A binder for this site on an alphaproteobacterial cobalamin adenosyltransferase had to cover exposed aromatic and aliphatic side chains while accommodating the charged groups and loop backbone beside them. Burying nonpolar surface is generally favorable, but polar groups that lose their water need new partners.

Target sequence: MQQDTGWQGDLPARAVQAALEAAIGEATNCDARIVVIIVDRAGLVVGMLRMPGAFLASNDYAQYKAWTAASFFMSTTEFGEFLFEQSEGVRTGLLDHPKVTALGGGVPIKVDGVVVGAIGVSGASNAIDIACAEAARQACLSGLTSD

Starting minibinder, 78 residues: SAEELKRRLPEVPSDMAAMLAPAHERYKRSGGSEEDRERLLRMGEENAEWNELQQPVAEALLAGEMTAAELLRLVMAN

No binder was made or assayed; all structures and outcomes were computed. Each variant was built on the incumbent, the best design up to that point. Residues belong to the binder unless assigned to the target.

## Variant 1

Once aspartate was introduced in place of Pro56, predicted binding weakened. The proline, in helix 4, had no steady target contact, and the variant could not be placed reliably, so contacts did not explain the loss.

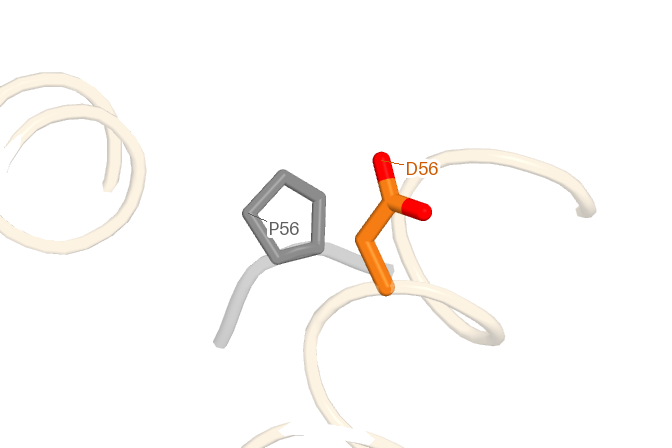
Aspartate (orange) in place of Pro56 (gray), with no target residue (blue in these close-ups) near enough to draw. Dashes in these pictures mark polar contacts in a single prediction; the text goes by what most predictions agree on, which may be fewer bonds.

## Variant 2

With phenylalanine in place of Leu72, the binder was predicted to underperform the incumbent. Leu72, in helix 5, had no lasting target contact. The variant's pose was uncertain, but the larger ring may have disturbed local packing.

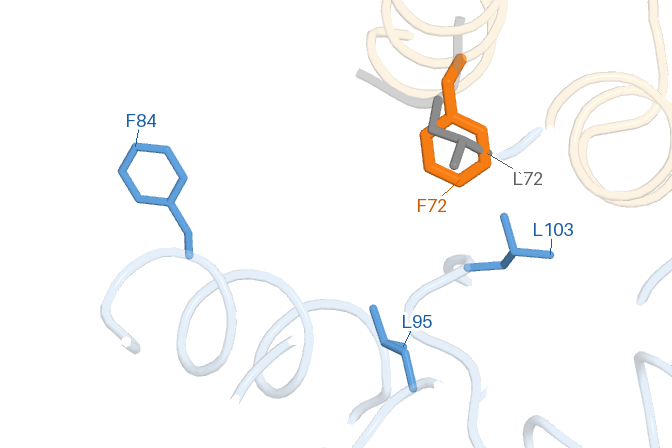
Phenylalanine in place of Leu72, with target Phe84, Leu95 and Leu103.

## Variant 3

With arginine in place of Met16, leucine in place of Glu25 and glutamine in place of Asn78, modelled engagement of the target worsened. No dependable pose emerged. Only Met16 had packed against the target, on its Phe55, so charge at that nonpolar contact was a plausible cause.

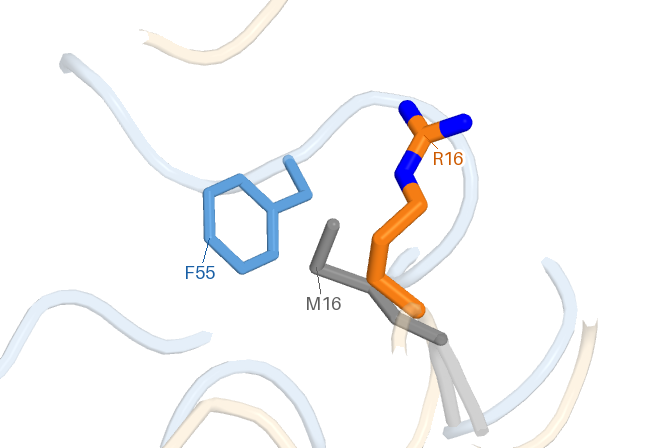
Arginine in place of Met16, with target Phe55.

## Variant 4

Once phenylalanine in place of Trp50 and arginine in place of Ala77 were introduced, predicted binding tightened, and both were kept. From helix 3, tryptophan had covered target Gly53, Ala54 and Phe55; phenylalanine retained only the last. Loop position 77 made no steady contact either way. The smaller ring may have fitted better, although neither edit was tried alone.

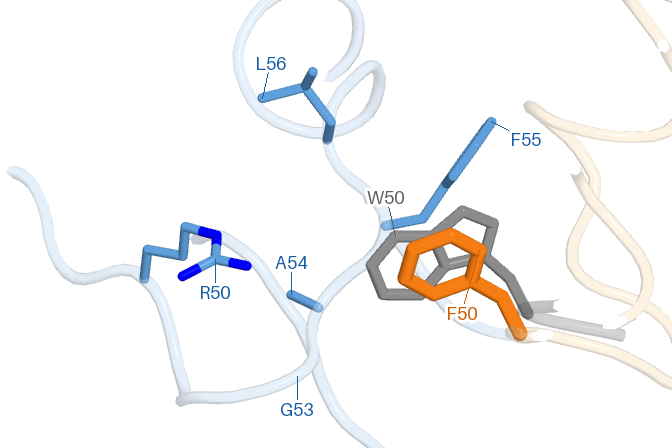
Phenylalanine in place of Trp50, with target Gly53, Ala54 and Phe55.

## Variant 5

With leucine in place of Val12 and phenylalanine in place of Asn78, the binder was expected to trail the incumbent. Position 12 still brushed the same residues, but the light contact of position 78 moved from target Asn126, Ala127 and Ile130 to target Glu81. Ala18 also lost its packing on target Leu103, and Met76 its backbone hydrogen bond to target Asn126, which may explain the decline.

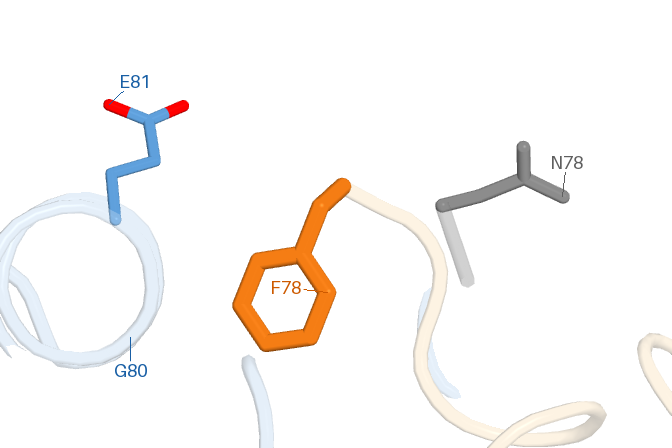
Phenylalanine in place of Asn78, with target Gly80 and Glu81 and the old binder laid onto the new pose.

## Variant 6

With methionine in place of Pro13 and glutamate in place of Met76, predicted engagement was far worse. Pro13 had rested on target Ala124, and Met76 on target Ala102 and Leu103. The variant lacked a reliable pose; a carboxylate probably suited the latter, nonpolar patch poorly.

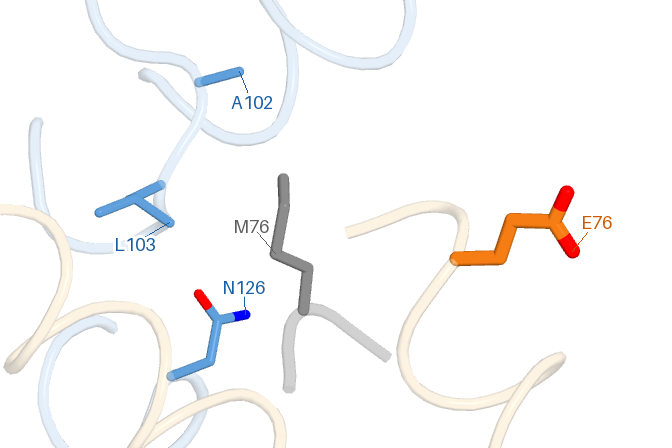
Glutamate in place of Met76, laid onto the earlier pose, with target Ala102, Leu103 and Asn126.

## Variant 7

Once leucine in place of Phe50 and serine in place of Val75 were introduced, computed binding became far weaker. The pose was unresolved. Val75 had only grazed target Asn126, so losing the aromatic partner of target Phe55 seemed the likelier cause.

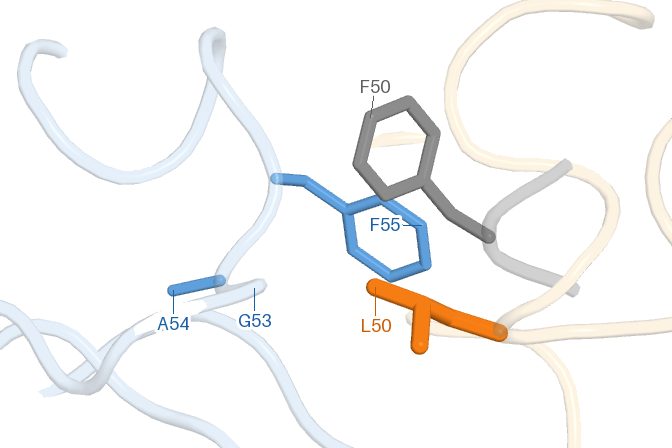
Leucine in place of Phe50, with target Gly53, Ala54 and Phe55.

## Variant 8

With leucine in place of Asp15, tyrosine in place of Met16 and serine in place of Asn47, the binder was predicted to fall behind the incumbent. Its placement was uncertain. Asp15 had hydrogen-bonded to target Ser58, Ser122 and the Gly123 backbone, which a leucine side chain cannot do. Met16 and Asn47 had both touched target Phe55, so any of the edits could have contributed.

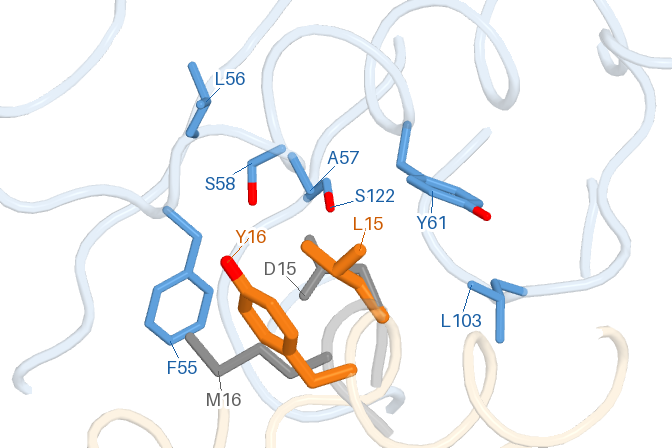
Leucine in place of Asp15 and tyrosine in place of Met16, with target Phe55, Ser58, Tyr61 and Ser122.

## Variant 9

With glutamate in place of Val12, phenylalanine in place of Met16 and tyrosine in place of Phe50, modelled engagement was far poorer. Val12 had been peripheral, whereas Met16 and Phe50 both lay against target Phe55. Enlarging both may have crowded that ring, but no trustworthy pose confirmed this.

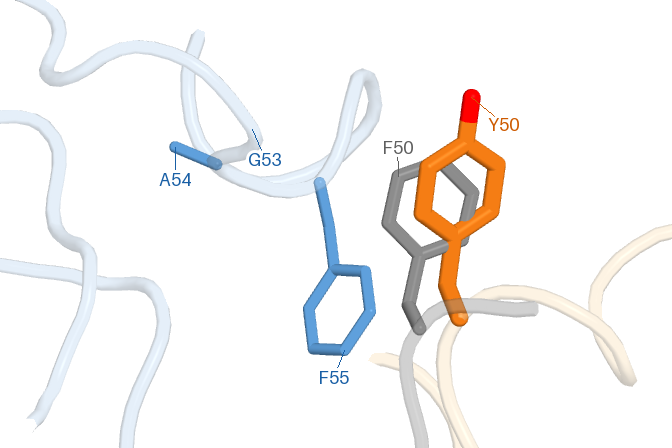
Tyrosine in place of Phe50, with target Gly53, Ala54 and Phe55.

## Variant 10

Once isoleucine was introduced in place of Val57, predicted binding strengthened, and the edit was retained. Neither residue made steady target contact from helix 4, so the gain may have come from packing within the binder.

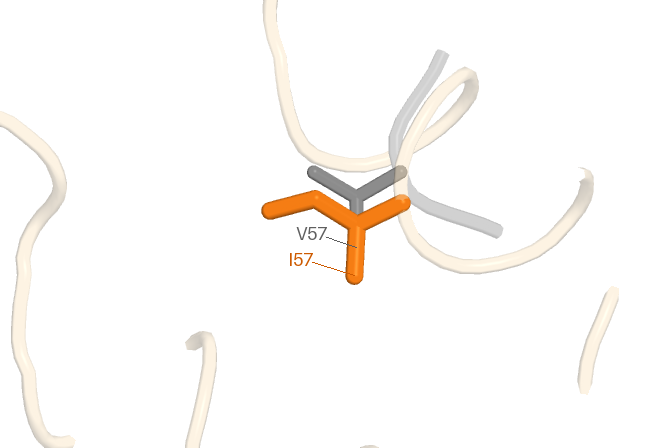
Isoleucine in place of Val57, with no target residue near enough to draw.

## Variant 11

With phenylalanine in place of Pro13 and valine in place of Phe50, the binder was expected to fall far short of the incumbent. The original residues had met target Ala124 and Phe55, respectively, and no clear pose survived. Lost loop rigidity, lost aromatic packing or both may have been responsible.

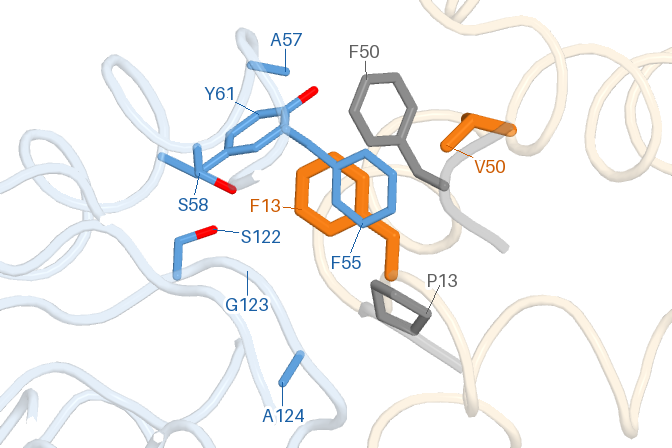
Phenylalanine in place of Pro13 and valine in place of Phe50, with target Phe55, Tyr61 and Ala124.

## Variant 12

With valine in place of Pro13, glycine in place of Asn47 and phenylalanine in place of Met76, computed engagement was far worse. The variant could not be positioned confidently. All three residues had packed against the target, at its Ala124, Phe55 and Ala102/Leu103, respectively, and glycine may also have destabilized helix 3.

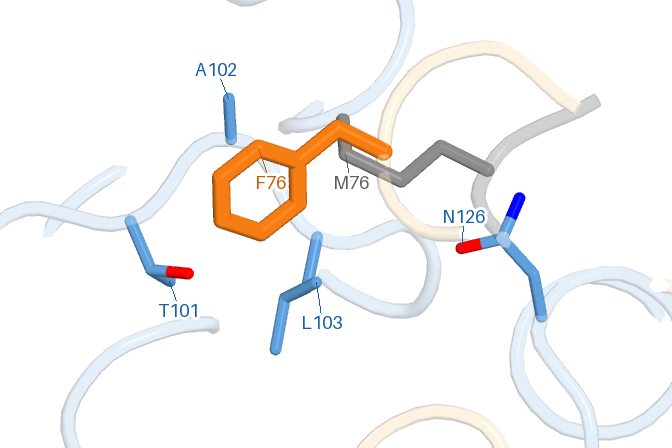
Phenylalanine in place of Met76, laid onto the earlier pose, with target Ala102, Leu103 and Asn126.

## Variant 13

Once isoleucine in place of Asn47, alanine in place of Gln54 and arginine in place of Met76 were introduced, predicted binding weakened greatly. Asn47 had touched target Phe55, while Gln54 had no steady contact. No reliable pose remained, but charge against target Ala102 and Leu103 was again a plausible cause.

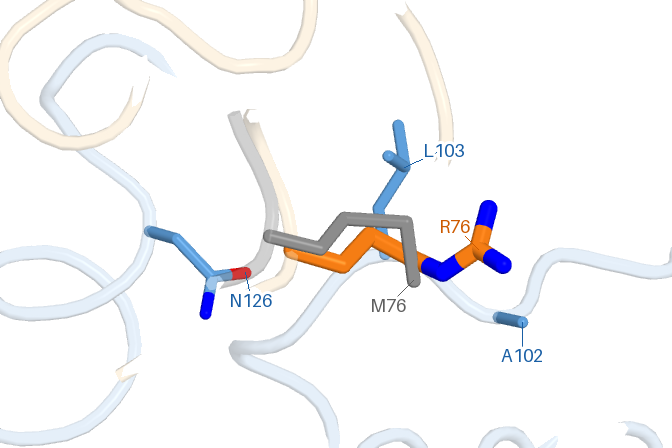
Arginine in place of Met76, with target Ala102, Leu103 and Asn126.

## Variant 14

With arginine in place of Pro22, histidine in place of Asn51 and glutamate in place of Ala69, the binder was predicted to outbind the incumbent, and all three were kept. None of these positions had made steady contact, and now only Arg22 grazed target Tyr61 and Val100. Ala18 gained packing on target Tyr61, and Met76 exchanged packing on target Ala102 for target Asn126. Removing a proline may have let helix 2 settle better.

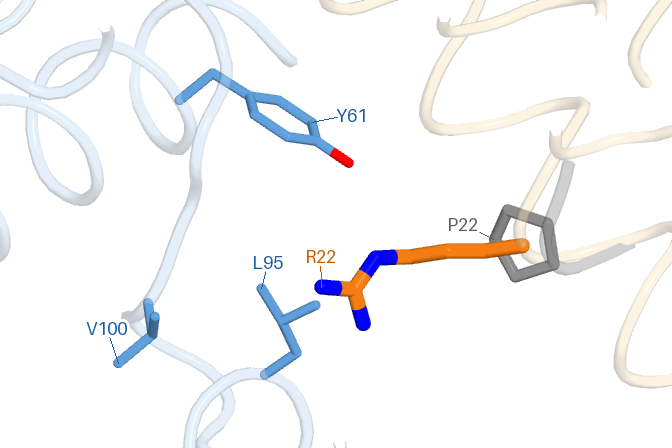
Arginine in place of Pro22, with target Tyr61, Leu95 and Val100.

## Variant 15

With methionine in place of both Val12 and Ser14, modelled engagement was far worse. Val12 had only skimmed the target, but Ser14 had packed on target Asn126 and hydrogen-bonded, backbone to backbone, with target Ala124. The pose became uncertain, perhaps because added bulk prevented that close approach.

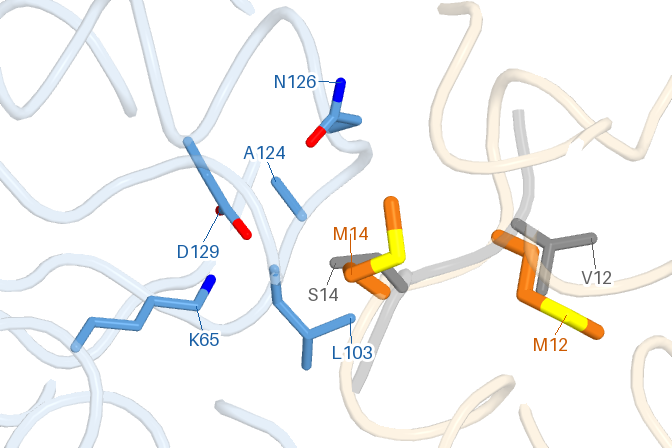
Methionine in place of Val12 and Ser14, with target Lys65, Ala124, Asn126 and Asp129.

## Variant 16

Once proline in place of Glu11 and serine in place of Pro13 were introduced, expected binding became far weaker, with no dependable pose. Both residues had only lightly touched the target's Gly123–Ser125 loop, so altered backbone shape seemed a better explanation than lost contacts.

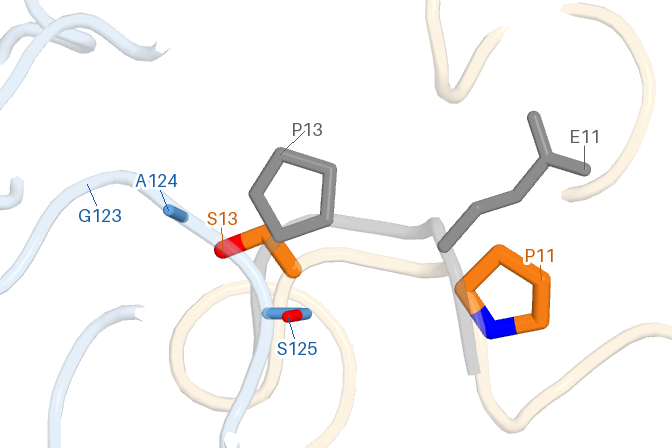
Proline in place of Glu11 and serine in place of Pro13, with target Gly123, Ala124 and Ser125.

## Variant 17

With isoleucine in place of Asn47 and proline in place of Glu52, the binder was predicted to surpass the incumbent, and both were kept. Isoleucine preserved the packing on target Phe55, perhaps suiting the ring better than an amide; position 52 still made no steady contact. Asp15 gained a salt bridge with target Lys65, but neared the like-charged target Asp129 and lost hydrogen bonds to target Ser58 and Gly123. Met76 gained packing on target Phe84, while Ala18 lost its packing on target Tyr61. This suggested that Ile47 had not caused the loss in variant 13, though the backgrounds differed.

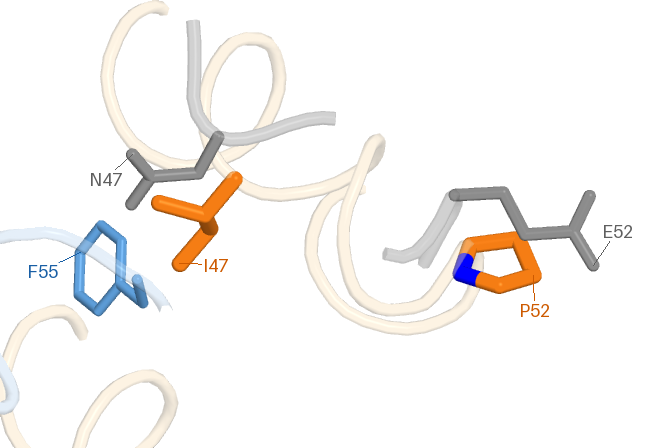
Isoleucine in place of Asn47 and proline in place of Glu52, with target Phe55.

## Final design

Variant 17 was the best overall, predicted to bind far better than the start through a confidently modelled interface.

Final sequence: SAEELKRRLPEVPSDMAAMLARAHERYKRSGGSEEDRERLLRMGEEIAEFHPLQQPIAEALLAGEMTAEELLRLVMRN

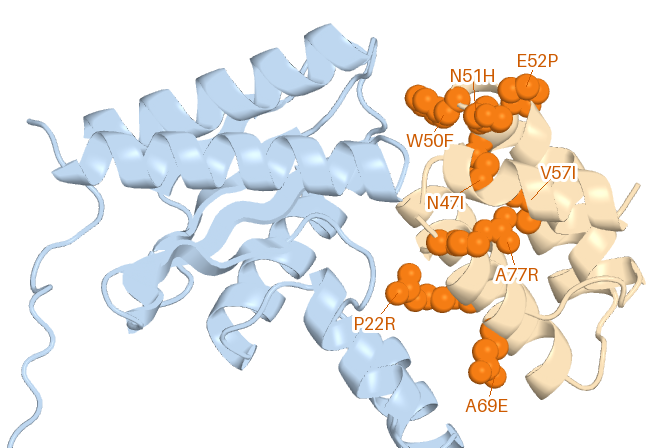
The final complex, with the target pale blue, the binder pale orange and side chains that differ from the start as orange spheres.

The predictions favored nonpolar side chains around target Phe55: Met16, Met19, Ile47 and Phe50. Met76 covered a second patch at target Phe84 and Leu103 while its backbone hydrogen-bonded to target Asn126. Rigid Pro13 and small Ser14 lay against target Ala124, and Asp15 supplied a carboxylate for target Lys65 and Ser122. In the final model, Arg29 and Glu69 also formed salt bridges with target Asp96 and Arg91, respectively, and Arg73 rested on target Phe84.

The predictions disfavored charge or aromatic bulk at positions 16 and 76, aliphatic residues or tyrosine at 50, and replacement of Pro13, Ser14 or Asp15, although each of these was inferred from combined edits.